# Mutating an antibody Fv against the ribonuclease P protein

The target was the ribonuclease P protein component from Pseudomonadota.

Target sequence: MKMNSPGDFTRVFRQGKRTGGGGLTILSVENSVGHPRLGLAIAKKHLKLASQRNRVKRIIRESFRQHQSALSNIDIVVLSRPDISQRDSSQLWAALERHWLTVVAQWQTS

Starting Fv, numbered sequentially along each chain: VH: EVKLQQSGAELVKPGASVKLSCTASGFSISEFIMHWVKQRPGQGLEWIGRIFADDGDTKYDPKFQGKATITVDMYSNIAYLRLTSLTSEDTAVYYCGRFRISGPDNLWGAGTTVTVSS VL: DIELTQSPSSVPVTLGESVSISCRSSTSLSTSNGSSLLYWFLQRPGQSPQLLIYYASKLASGVSDRFSGSGSGTDFTLRISRVEAGDFGVYYCLQYSYNPSTFGSGTKLEIK

This is the structural model for those sequences.
């Protein structure tokens, strides 16, 4: 499921809980739509080739698809960090695994 | 072949330390959570802790804090469990496993028996 | 810390019968969409644990569809239909929602 509007992105950017590292930053905020949603912000300034950006986006989308059953009703934006160009696919999968575990913990009730 | 090869049985004296190894073949430990589990004779499974191999981030069950240390050698593809100040309570089989939270593909080593005997 | 209490602690079963095993958590494991980081393992005599179920209800790779998982919140169930000889051993639930992760108390499935 994907986020559909600029307003949804703005809300996540302004209010989101953050986890960063491994070339990626994840922001998340609770939503009212009843399921997790994904937005991507993979900047051209961090990955010059469209093929590079598309590969990264595909890895992120597939990782989200695999983990979404464990996620709360949150809107999620995944952003590239400047060092993402130094990461291969294995490193991105590992970083996403760490981030999803962190996001699950961030949205647990105590 | 995808496997986890654990080091051989250890017979050690109280007060000593031991370092157990878990060598991965056919995959990179950097892609998974690596975790360690203890099982005393006739007892259930106890989660010790886990590590993300690529950055060394660890979490432990509080009862193993100070007792157990989990490390990795990412280039040799090995996870380690170090146990210190051994007592008879540490006599157990120790399993390593790879894990993803989205993981239909879970894999365990065969276990390493540690016997602490005076 | 999250306590997972399994019941029964032991259950004798005849080959071909079906059985259900319960895992109860001291704290809800659900997220706001009802999903849980709850896992089921089988440990056969003399063997390491084998994953059966992840996400409370999803079947692990290579595992027979005679196994199924259900539940949410604090109450989870593993069902085994048409029990076979290879199904005997000790079943454990594991939660990964909270640190530290914790195993359940175990349920021994044994021949009646």

Every structure and binding effect described here was predicted by computation, not measured.

## 1. Light-chain Y96E

Light-chain Y96, in CDR-L3, rested against target L101. Replacing it with glutamate greatly reduced predicted binding. The variant could not be placed reliably on the target, probably because a charged carboxylate is a poor substitute for an aromatic ring beside a leucine. The starting Fv remained the template, the best design so far and the base for the next trial.

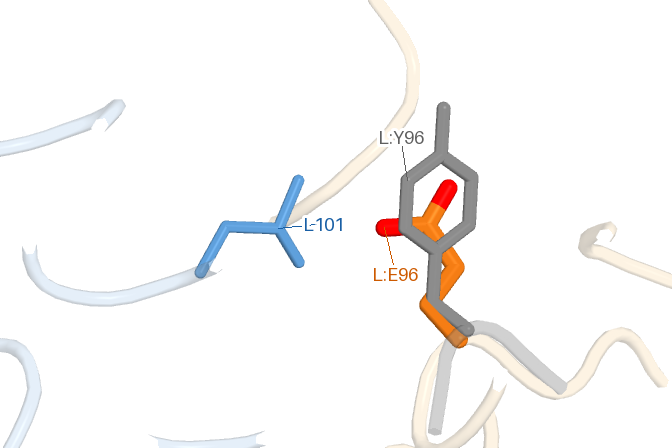
Light-chain Y96E is overlaid on the template's pose near target L101, with the old side chain gray, the new one orange and the target blue. In every panel, a dashed line is a polar contact in that particular model; the text counts only contacts that most of the models share.

## 2. Heavy-chain A53P + N106T + light-chain T31L

Heavy-chain A53 (CDR-H2) and N106 (CDR-H3) had no lasting contact with the target, while light-chain T31 (CDR-L1) lay against target L71 and S72. The combination was computed to be unfavorable. No dependable complex emerged, so contacts could not show which mutation was responsible.

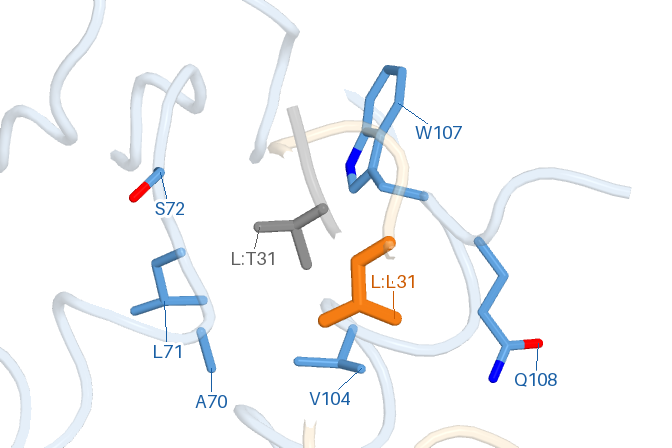
Light-chain T31L is shown among target A70, L71, S72, V104, W107 and Q108.

## 3. Heavy-chain S30A + D57E + light-chain Y98L

Heavy-chain S30 (CDR-H1) grazed target S90 and A94, heavy-chain D57 (CDR-H2) had no consistent partner, and light-chain Y98 (CDR-L3) leaned on target Q108. Predicted binding improved, and all three mutations entered the template.

Light-chain L98 now sat against target L101, T102 and A105, a largely nonpolar helical patch that plausibly suited leucine. Heavy-chain A30 kept the same faint contacts, and E57 just reached target R98. Elsewhere, heavy-chain D54 met target Q91, heavy-chain R100 met target W93, and the light-chain S28 backbone hydrogen-bonded to target Q108, although some other packing was lost. The leucine offered the most visible explanation, but its effect was not isolated.

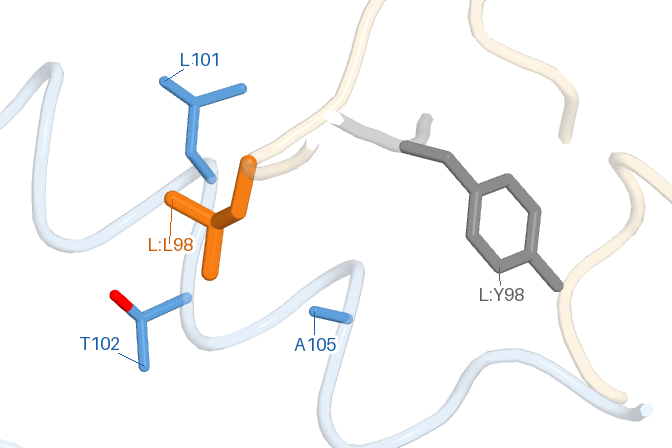
Light-chain Y98L is shown with target L101, T102 and A105, the earlier Fv overlaid on the new pose.

## 4. Light-chain S32L

In the new template, light-chain S32 (CDR-L1) hydrogen-bonded to target E30 and paired its backbone with that of target W107. Leucine here was computed to be favorable and was carried forward.

L32 preserved the backbone pairing, settled against target E30 and S72, and hydrogen-bonded to S72 through its own backbone. The added packing and backbone bond apparently outweighed the loss of the serine hydroxyl.

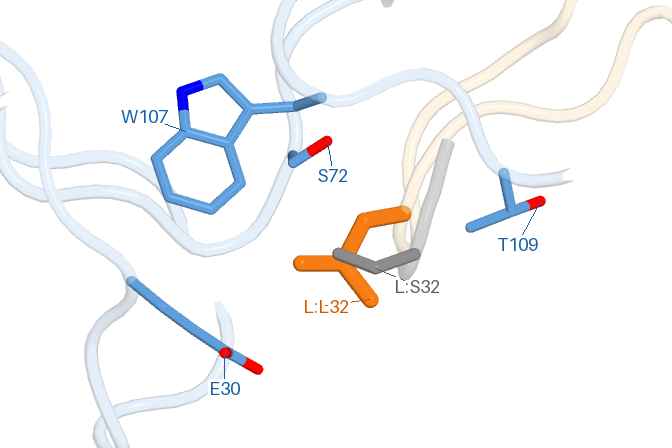
Light-chain S32L is shown with target E30, S72, W107 and T109.

## 5. Light-chain Y55L

Light-chain Y55, in CDR-L2, covered target S69 and A70. With leucine in its place, predicted binding was sharply reduced, and the Fv's position became uncertain. In this template, the smaller side chain may have supported the neighboring loops less well than the ring did.

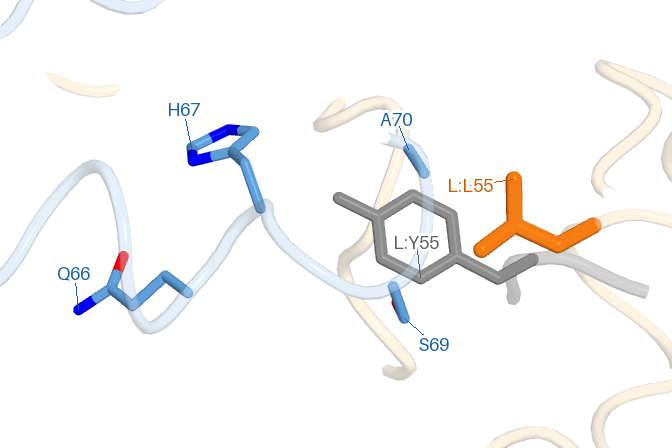
Light-chain Y55L appears beside target Q66, H67, S69 and A70.

## 6. Light-chain T31L + L32S + Y55L

Light-chain T31 only skimmed the target, around A70, V104 and Q108. Light-chain L32 engaged target E30, S72 and W107, and light-chain Y55 lay over target S69 and A70. Changing all three reduced predicted binding.

L31 reached target V104 and Q108, S32 regained its hydrogen bond to target E30, and L55 kept the tyrosine's partners. The heavy chain shifted too: its E31 lost target S90, while its A30 gained a backbone bond to target A94. Undoing the favorable S32L probably contributed to the decline. Still, the penalty was smaller than for Y55L alone, suggesting that the cost of that mutation depended on its neighbors.

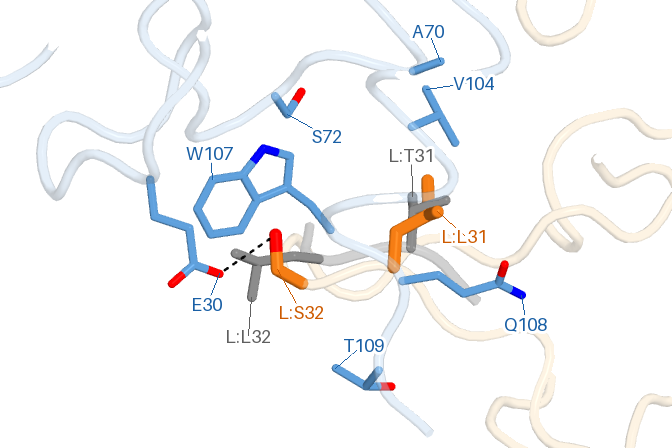
Light-chain T31L + L32S is shown with target E30, S72, V104, W107 and Q108.

## 7. Heavy-chain I101L + light-chain T31L + L32S

Heavy-chain I101, in CDR-H3, nestled against target H67, W100 and L101, with its backbone hydrogen-bonded to target E97. Light-chain T31 made only glancing contacts, and L32 held target E30, S72 and W107. This set was computed to be strongly unfavorable. It gave no trustworthy bound structure, and this trial alone could not apportion the loss between the two loops.

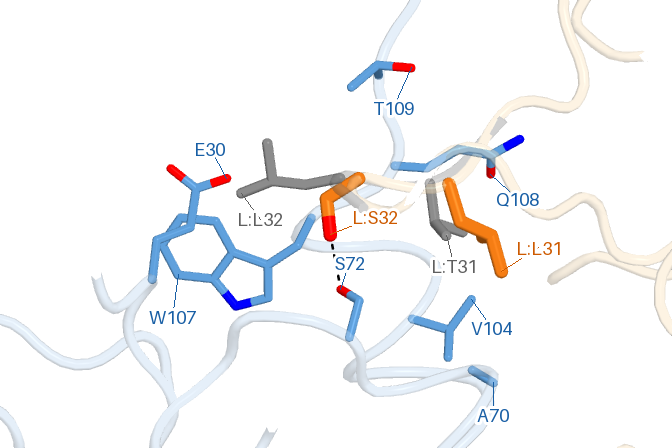
Light-chain T31L + L32S is drawn near target E30, A70, S72, W107 and T109.

## 8. Heavy-chain F52L + R100N + light-chain L98M

Heavy-chain F52 (CDR-H2) lay against target R98. Heavy-chain R100 (CDR-H3) hydrogen-bonded to target Q66 and ran alongside W93 and E97, while light-chain L98 touched target L101 and A105. A large reduction in predicted binding followed, with no well-defined complex. Losing an aromatic ring and shortening the arginine could each have loosened the hold on the target helix, though the methionine could not be excluded as a cause.

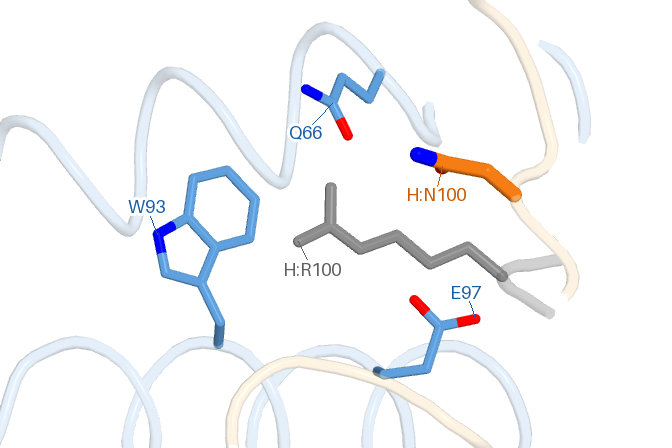
Heavy-chain R100N is overlaid on the template's pose beside target Q66, W93 and E97.

## 9. Light-chain N33Q + G34Y + S97Y

In CDR-L1, light-chain N33 contacted target N73, and G34 brushed the target stretch from S69 to S72. Light-chain S97, in CDR-L3, just reached target L101. The three mutations were computed to be highly unfavorable, and the binding mode was unresolved. Every replacement was larger, so crowding was a plausible cause, as was the loss of glycine's backbone freedom.

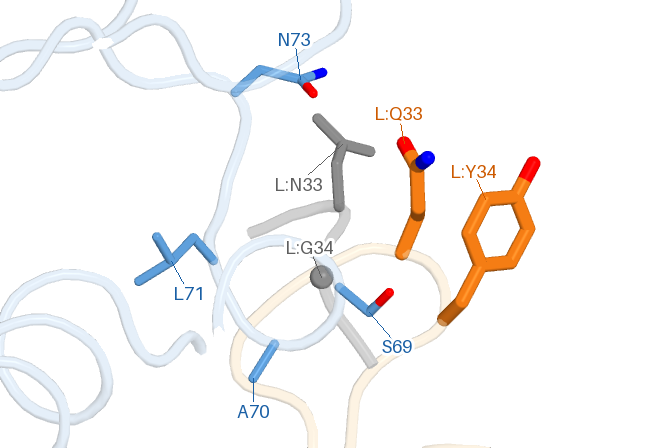
Light-chain N33Q + G34Y is overlaid on the template's pose near target S69, A70, L71 and N73.

## 10. Heavy-chain I101L

Heavy-chain I101, seated against target H67, W100 and L101, was now mutated by itself. Predicted binding was greatly reduced.

The leucine kept the same partners and the backbone bond to target E97, so its own contacts did not explain the result. Farther away, heavy-chain R100 lost target W93, and light-chain L32 lost its packing against target S72. Isoleucine branches closer to the backbone than leucine, and that shape may have helped position CDR-H3. This mutation could also account for much of the loss in trial 7.

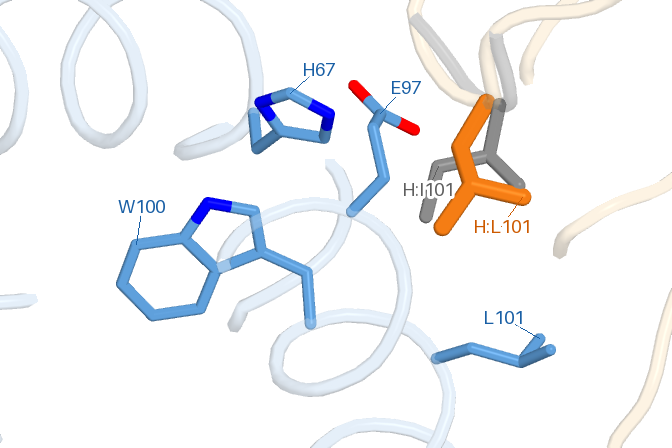
Heavy-chain I101L is shown with target H67, E97, W100 and L101.

## 11. Light-chain T31L

Light-chain T31 lay just within reach of target A70, S72, V104 and W107 through T109. On its own, leucine was computed to be unfavorable.

L31 made firmer contact with target A70 and V104. However, neighboring L32 moved toward target N73 and I74, giving up its backbone bonds to target S72 and W107. In this setting, packing at one position seemed to come at the expense of anchoring at the next.

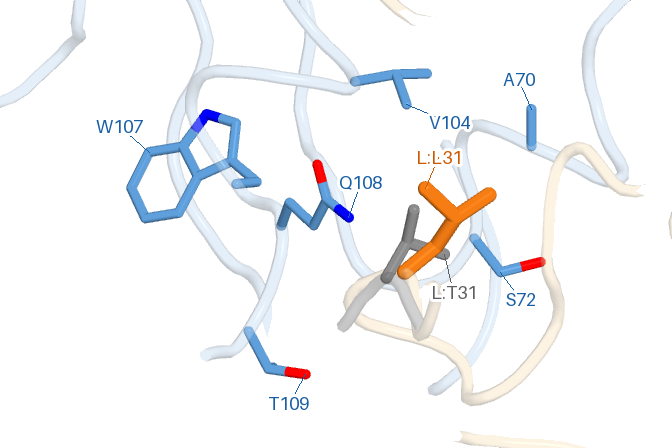
Light-chain T31L appears among target A70, S72, V104, W107, Q108 and T109.

## 12. Heavy-chain S102L + light-chain S30L + S97T

Heavy-chain S102 (CDR-H3) sat against target Q66 and H67. Light-chain S30 (CDR-L1) shared a backbone hydrogen bond with target T109, and light-chain S97 grazed target L101. Together the mutations left predicted binding much reduced, and no reliable arrangement was found. Leucine may have been too bulky for one or both serine sites, but the effects were not separated.

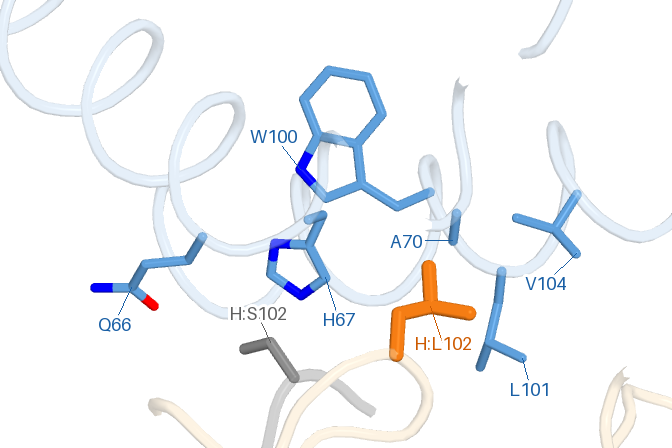
Heavy-chain S102L is shown with target Q66, H67, A70, W100, L101 and V104.

## 13. Heavy-chain R100W

Heavy-chain R100 spanned target Q66, W93 and E97. Tryptophan was computed to be very unfavorable, leaving the complex poorly defined. A rigid, neutral ring probably could not reproduce arginine's flexible reach, its hydrogen bonding or its positive charge near target E97. The asparagine in trial 8 had likewise lacked the reach and the charge.

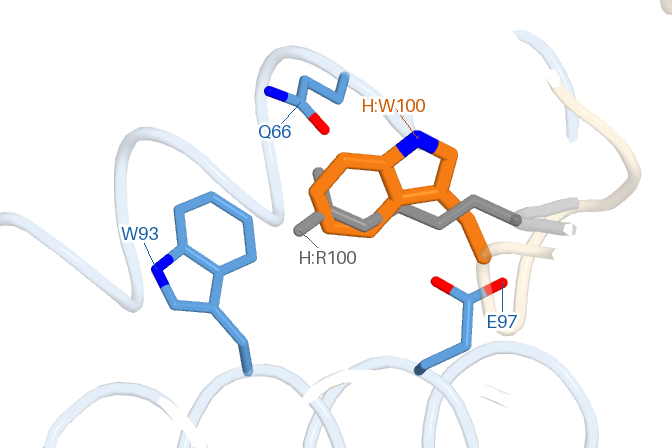
Heavy-chain R100W is overlaid on the template's pose beside target Q66, W93 and E97.

## 14. Heavy-chain E31H

Heavy-chain E31, in CDR-H1, hydrogen-bonded to target S90 and rested against both S90 and W93. Histidine reduced predicted binding by a wide margin.

H31 retained the interactions with target S90 but no longer lay against W93. Heavy-chain R100 also lost target W93, while light-chain K58 and L98 lost target S69 and L101, respectively. Losses in both chains suggested that the altered shape or charge had shifted how the whole Fv sat.

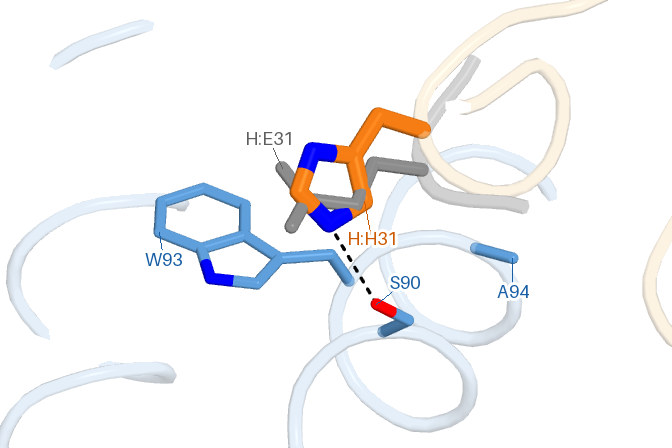
Heavy-chain E31H is shown with target S90, W93 and A94.

## 15. Heavy-chain D54N + S102E + light-chain L98F

Heavy-chain D54 (CDR-H2) touched target A94 and formed a salt bridge with target R98. Heavy-chain S102 adjoined target Q66 and H67, and light-chain L98 met target L101 and A105. Predicted binding was severely reduced, with no credible placement of the Fv. Asparagine cannot form the salt bridge, which was one likely cost, but the larger side chains at the other positions might have mattered as much.

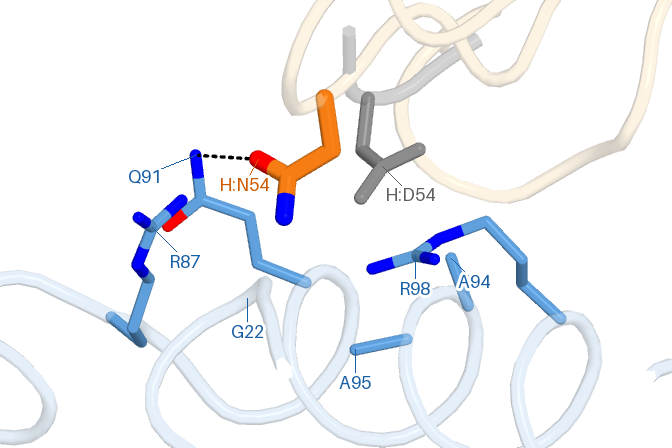
Heavy-chain D54N is shown near target Q91, A94, A95 and R98.

## 16. Heavy-chain G56L + light-chain T31L + Y55L

Heavy-chain G56, in CDR-H2, had no persistent target contact. Light-chain T31 skimmed the surface around target A70 and Q108, and light-chain Y55 covered target S69 and A70. The combination was computed to be favorable and became the template.

Light-chain L31 rested on target A70 and Q108, light-chain L55 kept the tyrosine's partners, and heavy-chain L56 still had no regular partner. As in trial 6, heavy-chain A30 gained target S90 and a backbone bond to A94, and heavy-chain F52 gained target L101. Heavy-chain E31 and R100 again lost target S90 and W93, respectively.

Both light-chain mutations had been unfavorable alone, and also together alongside L32S. Keeping light-chain L32 may have let them cooperate, or heavy-chain L56 may have acted indirectly through loop shape. The contacts did not distinguish these possibilities.

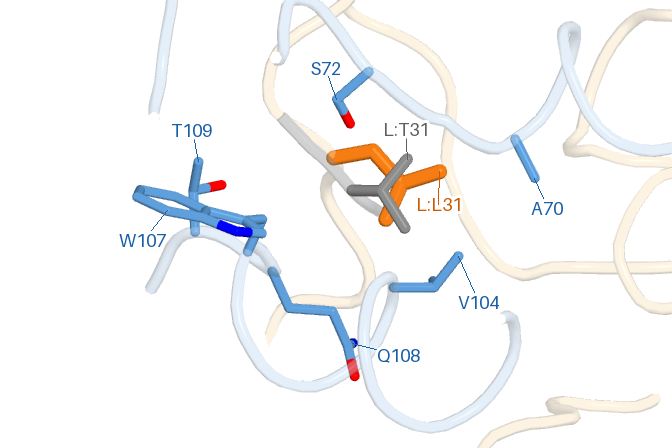
Light-chain T31L is drawn with target A70, S72, V104, W107, Q108 and T109.

## What the predictions favored

The best design came from trial 16, with predicted binding greatly improved over the start. It carried heavy-chain S30A + G56L + D57E and light-chain T31L + S32L + Y55L + Y98L.

Final Fv: VH: EVKLQQSGAELVKPGASVKLSCTASGFSIAEFIMHWVKQRPGQGLEWIGRIFADDLETKYDPKFQGKATITVDMYSNIAYLRLTSLTSEDTAVYYCGRFRISGPDNLWGAGTTVTVSS VL: DIELTQSPSSVPVTLGESVSISCRSSTSLSLLNGSSLLYWFLQRPGQSPQLLIYLASKLASGVSDRFSGSGSGTDFTLRISRVEAGDFGVYYCLQYSLNPSTFGSGTKLEIK

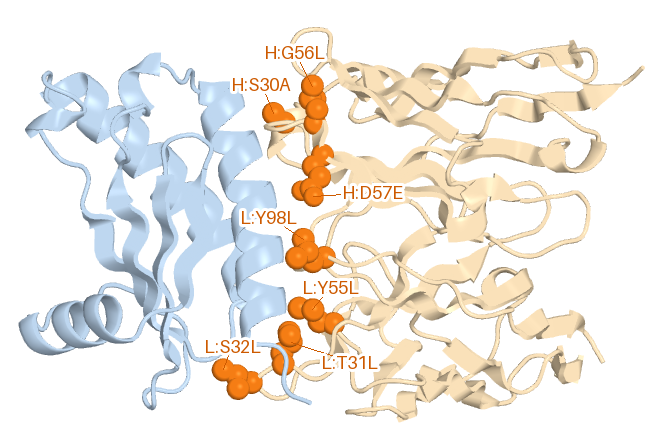
The final complex is shown with the target pale blue, the Fv pale orange and the side chains that differ from the start as orange spheres.

In the heavy chain, the predictions favored preserving charge and shape. Acidic D54 and D55 paired with target R98, aromatic F52 covered target R98 and L101, and R100 linked target Q66 and E97. Single mutations supported keeping heavy-chain E31, R100 and I101, where even the isomer leucine was costly.

In the light chain, they favored aromatic Y96 against target L101 and leucine at position 32, beside target E30 and S72. Leucine also suited position 98, facing target L101 and A105, and positions 31 and 55, around target A70, but these were favorable only as parts of combinations.

The clearest things to avoid were a negative charge at light-chain 96, a bulky ring at heavy-chain 100, and light-chain T31L or Y55L in isolation. Combined mutations argued more tentatively against neutralizing heavy-chain D54 or enlarging small interface residues such as heavy-chain S102 and light-chain G34. Overall, the predictions favored added nonpolar packing from the light chain, provided the heavy chain kept its charged and closely fitted side chains.